# Side-chain changes in a minibinder against SAT2

The starting design is an 88-residue minibinder with three helices, modelled against SAT2 from Bugula neritina.

Target sequence: MADEFTVRKAVRADCKDIWEMFLQLQAMSDVTPEQVKFSKEALQRDGFDCSPPLFHCFVAEFRGVAIGYALYSYQYSAYEGGLEMRVSNLFVKEVYRCKGVGKLLFEALIEKAKQQKTVGIEWMVLNWNRTAIKFYENFGAQDLTITEKVHAFRISLSE

Starting design: SRIAQLPEDVQAALREAVQTIIDASDASVAEPGVPENSPEGRRRAALAHAAQKTIRDYYKKNSDDEARLDAVADLLDENGMGLFFLPQ

This is the structural model for those sequences.
């Protein structure tokens, strides 16, 4: 019998592996280093040393090796009338793709959001990532870029 | 399927990239004791990465061609790569 892939809540000891996977995720995106302010120290501090944590993580494992992660937080939505989960990252190491690990991470997020009685889950997808968009649409997700017709704005308050 | 609508050389290149990722994933599952930073671990990662880049570059080059993007998405989905995931 083959060993199974599992998903669990991350602990502080996972930060080294999560950080390394974040760097791999960043290398796959078109985000310049100047646009990324996250650091290993911020990961440790904000996710594990703060009370309450500013974000939460799941880790996907195979035979005790971290092979993927998801990073999420909560925000209030007055429009939806409640707490929402915001997913910031979902990543699977390249050599473990094609094995349904991404789906396991996504399902863990859904289950957690239900446990927390959120009114919804939101995330962003790069527009060229048609495979992920198709997956999410088949799962029943609504593409807010199309249905809400709103602009997203940011003012940077750090360097 | 919509994959058959792509030029044959594109179909072959994309199918080869997908198979490379599948082979690397199969090897990683079969040999989980091979360290990621070992010579074999690095070789698998490099092959999977190059294959991923081929697929990603095709998506980027064809970002305004919905039919081509959908055809590639079908190929990936048929091979268990539906949530293969890439950066947000």
């Amino acid at each position: 019998m083959a060993d199974e892939f599992t998903v669990r809540k991350a602990v502080r000891a996972d930060c080294k592996d999560i950080w390394e996977m974040f760097l791999q995720l960043q290398a796959m995106s078109d985000v310049t280093p100047e646009q990324v302010k996250f650091s290993k120290e911020a990961l440790q501090r904000d996710g594990f040393d703060c009370s309450p944590p500013l974000f939460h993580c799941f880790v996907a494992e195979f035979r005790g090796v971290a092979i993927g992660y998801a990073l999420y937080s909560y925000q209030y939505s007055a429009y939806e009338g409640g707490l929402e989960m915001r997913v910031s990252n979902l990543f699977v190491k390249e050599v473990y793709r094609c094995k349904g690990v991404g789906k396991l991470l996504f399902e863990a997020l859904i289950e957690k959001a239900k446990q927390q009685k959120t009114v919804g889950i939101e995330w962003m997808v790069l527009n060229w990532n048609r495979t992920a968009i198709k997956f999410y649409e088949n799962f029943g997700a609504q593409d807010l870029t199309i249905t809400e017709k709103v602009h997203a704005f940011r003012i940077s308050l750090s360097e | 399927s919509r994959i058959a609508q792509l030029p044959e050389d594109v179909q072959a290149a994309l199918r080869e990239a997908v198979q490379t990722i599948i082979d690397a994933s199969d090897a990683s599952v079969a040999e989980p004791g091979v360290p990621e930073n070992s010579p074999e671990g690095r070789r698998r990662a490099a092959l999977a990465h190059a294959a991923q880049k081929t697929i990603r570059d095709y998506y980027k080059k064809n970002s305004d061609d919905e039919a081509r993007l959908d055809a590639v998405a079908d190929l990936l989905d048929e091979n268990g790569m539906g949530l293969f995931f890439l950066p947000q």

All structures and effects on binding described here are a prediction model's estimates, and none has been measured.

The binder's first helix lies along the target's V95 to K99, where a helix runs into a loop. Its second helix meets the target's E94, W128 and T131, and its third offers acidic side chains to the target's R130 and K134. The binder's closing loop sets L83 among the target's G102, F106, A132, F135 and Y136.

Every mutation is in the binder. Each mutant is made from, and compared with, the best design so far.

## A48R

A48R is predicted to weaken binding greatly. The alanine, in helix 2, rests against the target's E94. Arginine might seem a natural partner for that glutamate, but the model cannot place the mutant reliably. There is probably too little room for so long a side chain, whatever its charge.

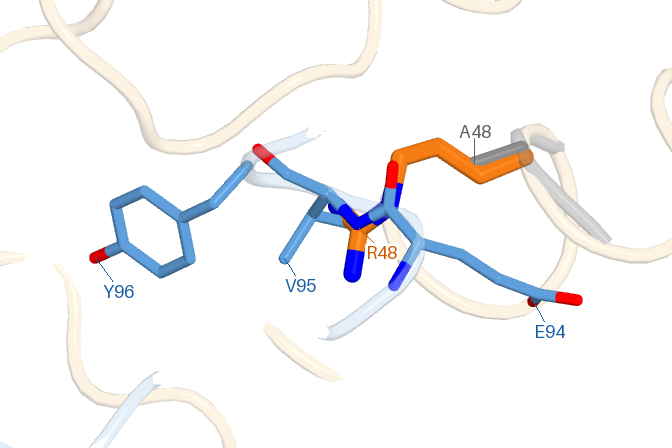
A48R laid onto the earlier design's pose, with the old side chain in gray, the new one in orange, and target residues E94, V95 and Y96 in blue. In every panel, a dashed line is a polar contact in that particular model; the text goes by what most predictions agree on, which may be fewer bonds.

## I22V

By the model, I22V is harmless but brings no gain. Isoleucine in helix 1 leans on the target's C98, which the shorter valine only grazes. The salt bridge from binder E66 to target R130 also disappears, so neither contact seems decisive here. Isoleucine stays.

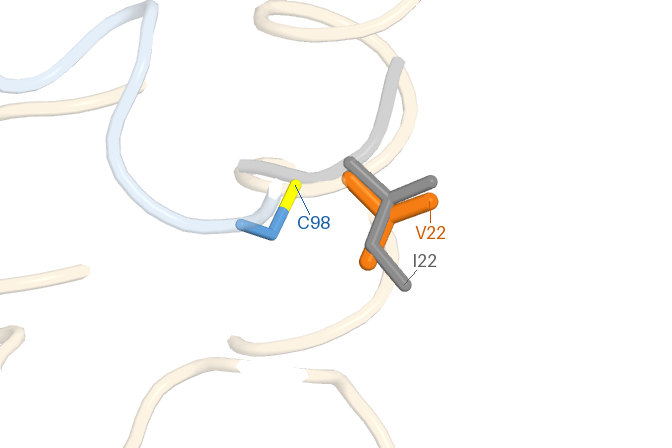
I22V beside the target's C98.

## I22F

With I22F, the design is less likely to bind, by the model. Isoleucine's contact with the target's C98 gives way to an uncertain placement of the whole binder. Since valine is tolerated, the position may accept a smaller side chain more readily than a rigid aromatic ring.

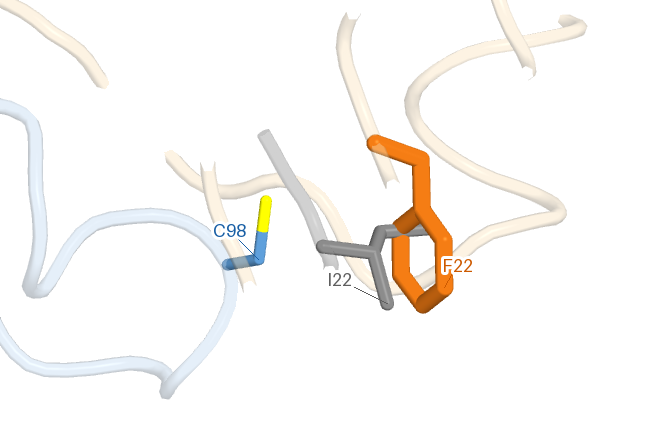
I22F superimposed on the earlier design's pose, near the target's C98.

## L83M

Predicted binding is essentially unchanged by L83M, in the closing loop. Of leucine's neighbors on the target, methionine keeps only F135, and binder P87 leaves target L126. That these losses cost so little suggests that leucine's hydrophobic packing is not essential. The mutation is not kept.

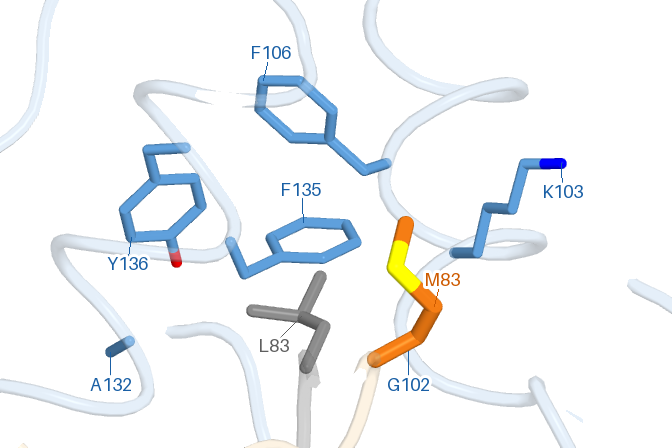
L83M with target residues G102, K103, F106, A132, F135 and Y136.

## A24Q

A24Q, in helix 1, is predicted to be very harmful. Alanine only just reaches the target's V95, and with glutamine no dependable complex emerges. A long polar side chain may fit poorly beside this nonpolar surface, although there are no new contacts to confirm it.

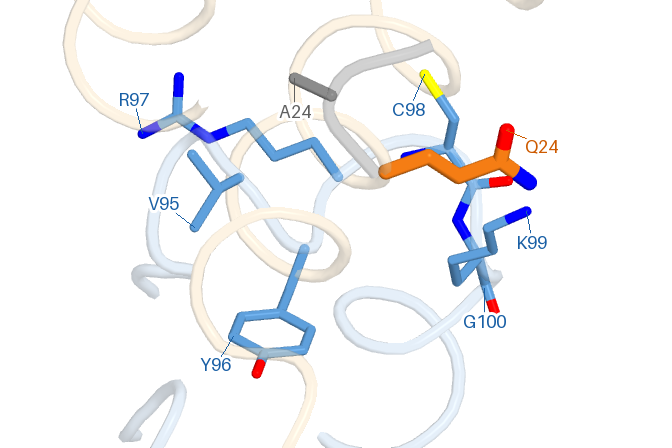
A24Q laid onto the earlier design's pose, alongside the target's V95 to G100.

## A45L

The model expects A45L to weaken binding. This helix 2 alanine brushes the target's E94 and V95, while the leucine mutant has no trustworthy position on the target. As at neighboring position 48, crowding is plausible: a light contact need not mean there is space to fill.

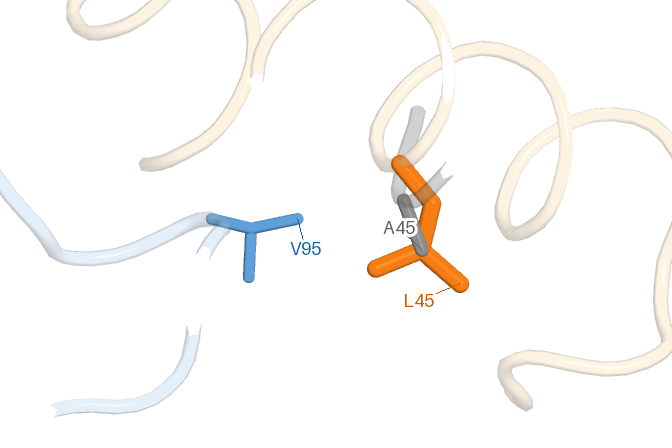
A45L and the target's V95.

## L83D

L83D is predicted to strengthen binding, and this mutant becomes the best design so far. Aspartate gives up leucine's contacts with the target's F106, A132 and Y136, stays against G102 and F135, and forms hydrogen bonds to the backbone of G102 and K103.

Those last two residues lie at the start of a target helix, where exposed backbone NH groups generally suit a carboxylate. That may explain the gain, though other contacts shift too. Binder F85, for example, gains a backbone hydrogen bond to target N129, while binder A48 parts from target E94.

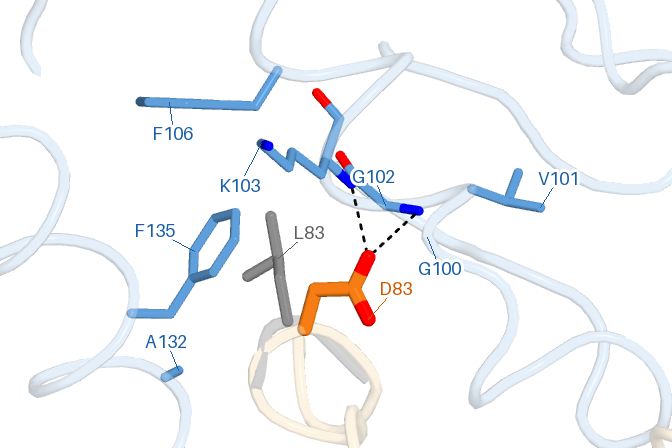
L83D with the target's G100 to K103, F106, A132 and F135.

## P87F

P87F, near the binder's C-terminus, is predicted to be harmful. Proline makes only glancing contact, whereas phenylalanine settles against the target's L25, M28 and W128. Meanwhile, binder D26 and E36 lose their salt bridges to target K99 and K93, respectively. The ring may gain its local packing at the expense of the fit elsewhere.

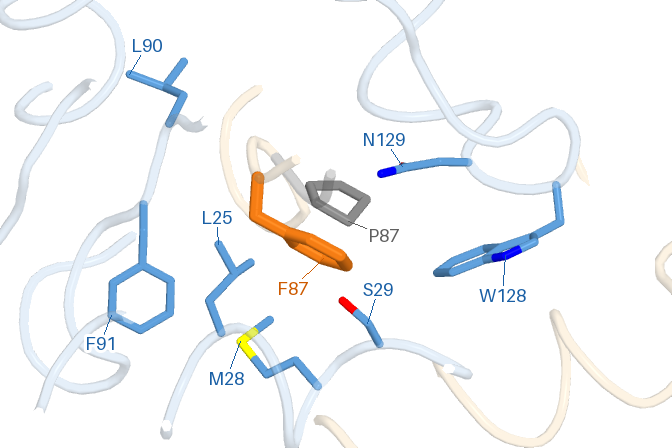
P87F among target residues including L25, M28 and W128.

## F84L

F84L makes binding more likely, by the model, and is carried forward. Like phenylalanine, leucine lies against the target's R97 and hydrogen-bonds to it through the binder's backbone, but it also reaches the target's C98. Nearby, binder L86 gains contact with target F135. The smaller side chain perhaps lets the closing loop sit more snugly.

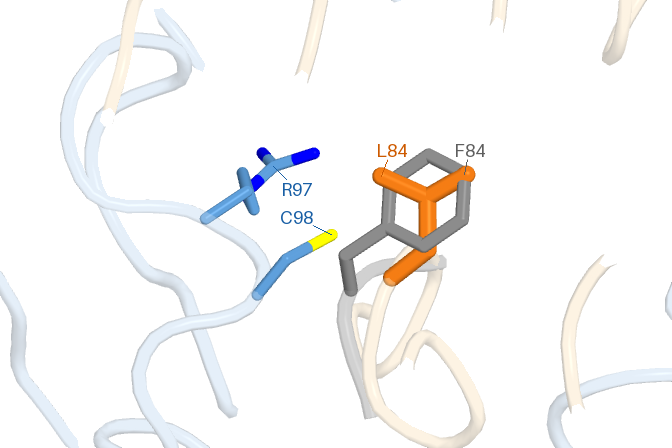
F84L next to the target's R97 and C98.

## P87F with L84 in place

On this new background, P87F is again predicted to weaken binding. Where proline skims the target's L25 and L90, the ring engages L25, M28, F91 and W128. However, hydrogen bonds are lost between binder S28 and target V95, and between binder L84 and target R97. Once more, added packing seems to disturb existing contacts, and proline is retained.

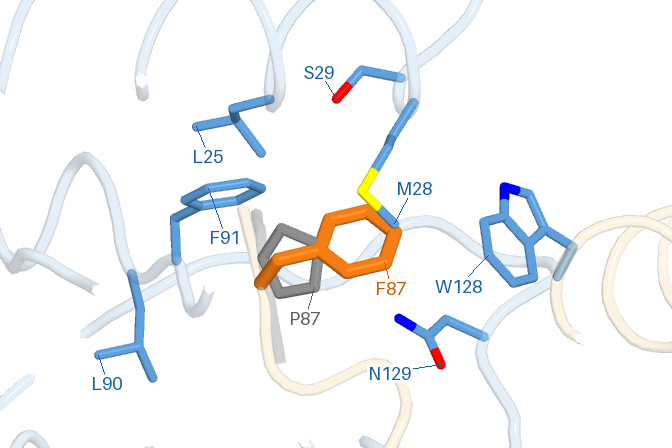
P87F in the L84 background, with target residues including L25, M28, F91 and W128.

## S63A and D83L

Together, S63A and D83L leave predicted binding about where it was, and neither is kept. Loop position 63 has no lasting contact with the target as serine or alanine. At 83, leucine trades the hydrogen bond to the target's G102 for broader packing that adds K103 and Y136, and binder G82 gains a backbone hydrogen bond to target A132.

These gains may offset the loss of aspartate, though the effect of S63A cannot be separated out. Aspartate's advantage over leucine may therefore depend on its surroundings.

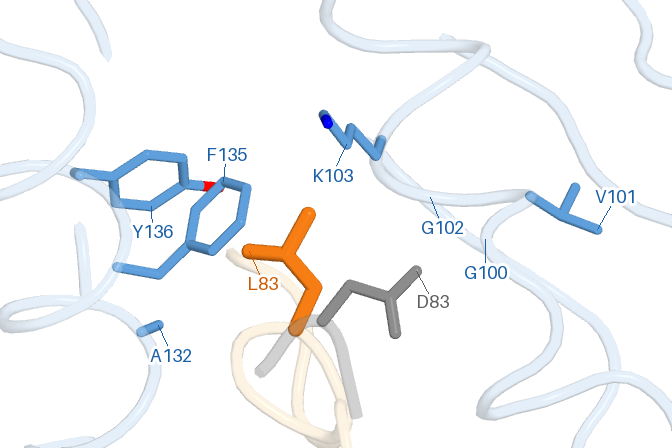
D83L with the target's G100 to K103, A132, F135 and Y136.

## A24V

A24V is predicted to be helpful and joins the best design so far. Valine turns alanine's marginal contact with the target's V95 into proper packing, and binder A48 now touches V95 too. Given the result with glutamine, this spot appears to reward a modest, nonpolar increase in size.

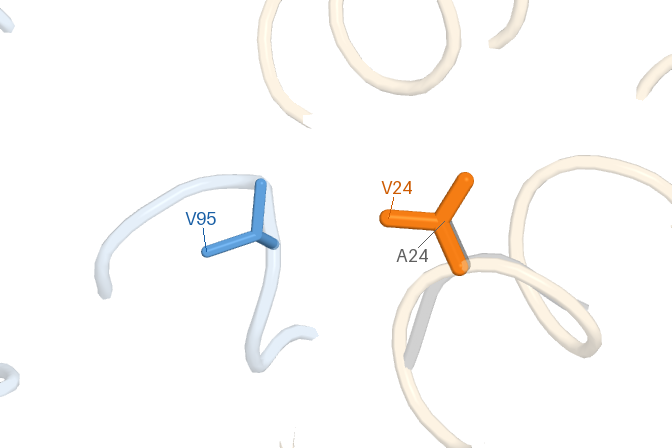
A24V beside the target's V95.

## D83H

Binding is predicted to weaken with D83H. Histidine still touches the target's F135, but it hydrogen-bonds to the backbone of G100 where aspartate bonded to that of K103. A bulky, mostly neutral ring is probably a poorer match than a carboxylate for the start of this target helix. Aspartate stays.

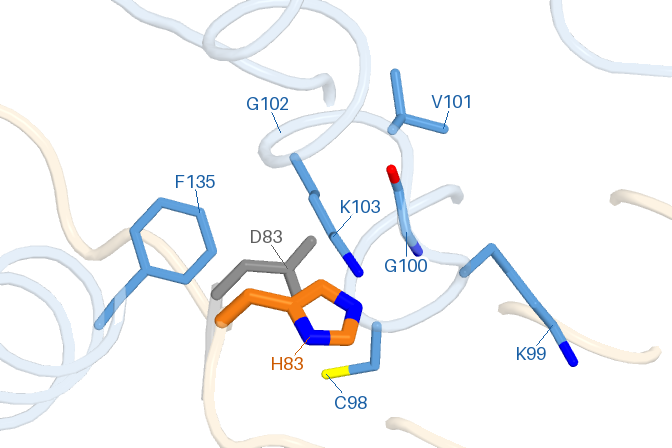
D83H with the target's C98 to K103 and F135.

## S28Y and E36H

The mutant carrying S28Y and E36H is far less likely to bind, by the model. In helix 1, tyrosine still lies on the target's V95 and Y96 but lacks serine's hydrogen bond to the V95 backbone. In the following loop, histidine loses glutamate's salt bridge to the target's K93. Binder V29 and A48 also lose contact with target Y96 and E94, respectively. The added bulk, the lost charge or both could be responsible.

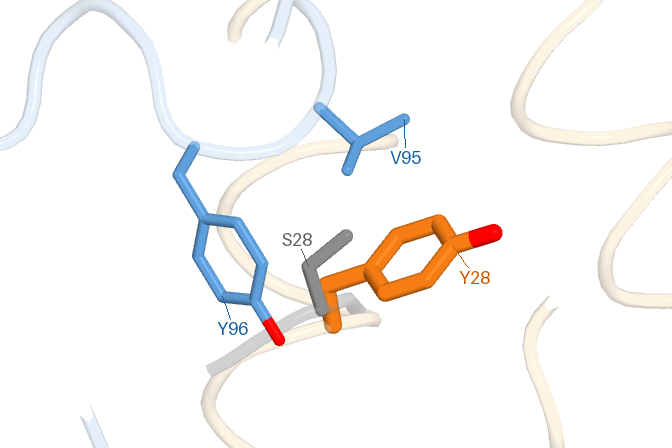
S28Y with the target's V95 and Y96.

## S28T and P87F

Combining S28T with P87F is predicted to strengthen binding, and both are carried forward. Threonine keeps serine's packing against the target's V95 and Y96, without the hydrogen bond. Phenylalanine rests on the target's L90, as proline does in the parent design, rather than on L25, M28 and W128 as in the earlier P87F mutants.

Threonine's extra methyl group may suit its nonpolar neighbors, or the ring may be less disruptive in this position. The contacts do not clearly explain the gain, and neither mutation is tested alone on this background.

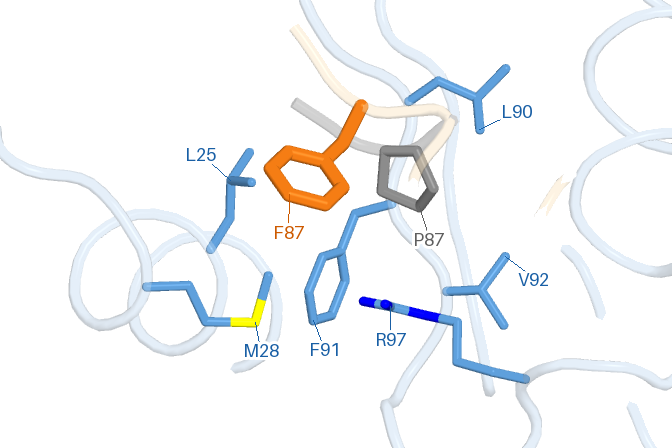
P87F with the target's L25, M28, L90, F91, V92 and R97.

## D77T

The model predicts that D77T is harmful. Aspartate in helix 3 lies against the target's K134 and forms a salt bridge with it, while neutral threonine makes no persistent contact. Losing the charge pair is a likely cause, although binder S25 and D83 also lose hydrogen bonds to the target's backbone.

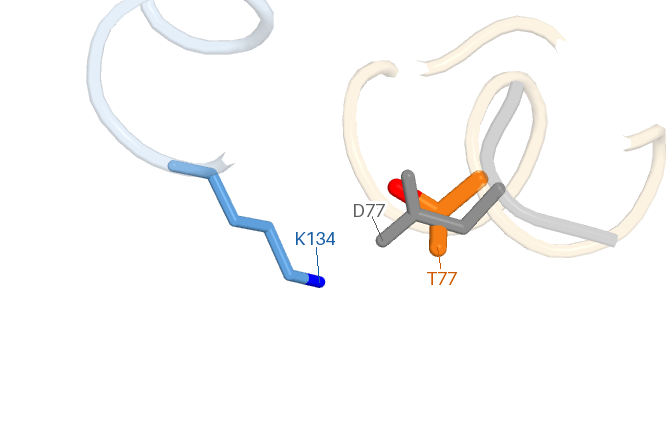
D77T near the target's K134.

## L84R and F85L

L84R and F85L together are predicted to weaken binding severely. Arginine remains against the target's R97 but loses the backbone hydrogen bond and brings like charges together. Leucine at 85 touches the target's T131, and the backbone hydrogen bond to target N129 is gone. Binder D83 also lets go of target K103. The closing loop appears to lose its anchoring, though the blame cannot be assigned to either mutation alone.

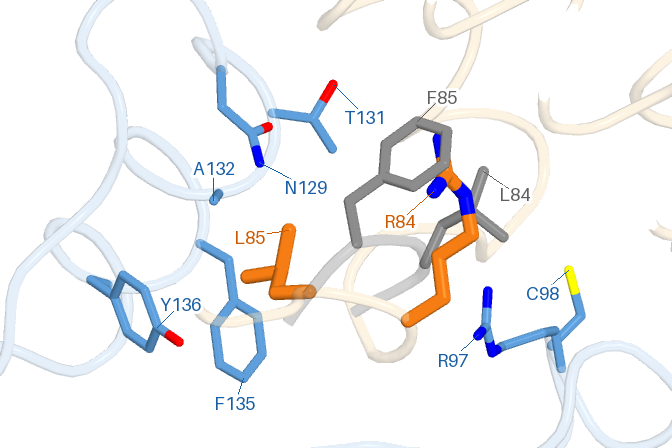
L84R and F85L with target residues including R97, C98, N129 and T131.

## V29I and E66P

The pair V29I and E66P is predicted to be harmless, without improving the design. Isoleucine in helix 1 keeps valine's contacts with the target's F62, Y96 and K99 and adds F5. Proline in helix 3 gives up the salt bridge to the target's R130. The effects may cancel, or both may be small, and neither mutation is kept.

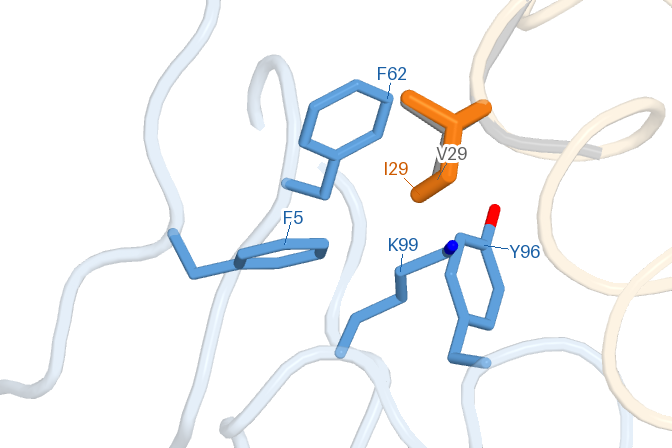
V29I among the target's F5, F62, Y96 and K99.

## The resulting design

The best design overall carries A24V, S28T, L83D, F84L and P87F, and is predicted to bind much more strongly than the starting design. Its interface is modelled with confidence.

Final sequence: SRIAQLPEDVQAALREAVQTIIDVSDATVAEPGVPENSPEGRRRAALAHAAQKTIRDYYKKNSDDEARLDAVADLLDENGMGDLFLFQ

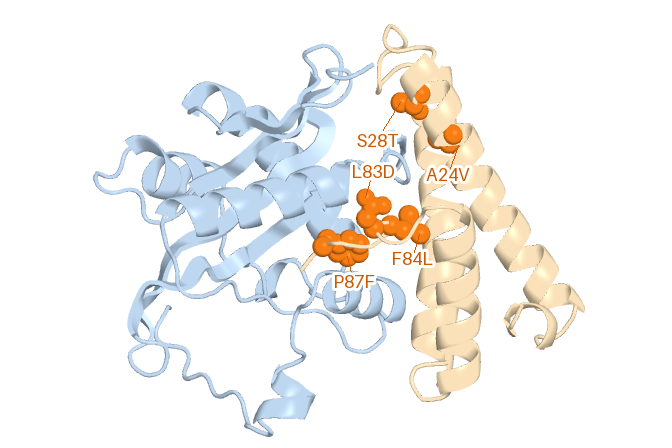
The whole final complex, with the target in pale blue, the binder in pale orange, and side chains that differ from the start as orange spheres.

## What SAT2 wants from a binder

Around the target's E94 to Y96, the predictions favor compact binder side chains: valine at 24, alanine at 45 and 48, and a small residue at 28, where threonine does well in combination with F87. Near the target's C98, isoleucine or valine serves at binder position 22.

In the binder's closing loop, they favor aspartate at 83, facing the backbone of target G102 and K103, although leucine does about as well in one combination. Leucine suits position 84, and the backbone at 84 and 85 bonds to target R97 and N129. In the final model, binder L86 covers much of the hydrophobic patch first occupied by L83.

Acidic binder residues at 26, 36, 70, 74 and 77 meet the target's K99, K93, R130 and K134. Of these pairings, only binder D77 with target K134 is tested by a single mutation, and the model favors keeping it.

The predictions argue against long or bulky side chains at binder positions 22, 24, 45 and 48, histidine at 83, and the pairs S28Y with E36H and L84R with F85L. They also disfavor extra hydrophobic contact when it comes at the cost of hydrogen bonds and salt bridges across the rest of the interface.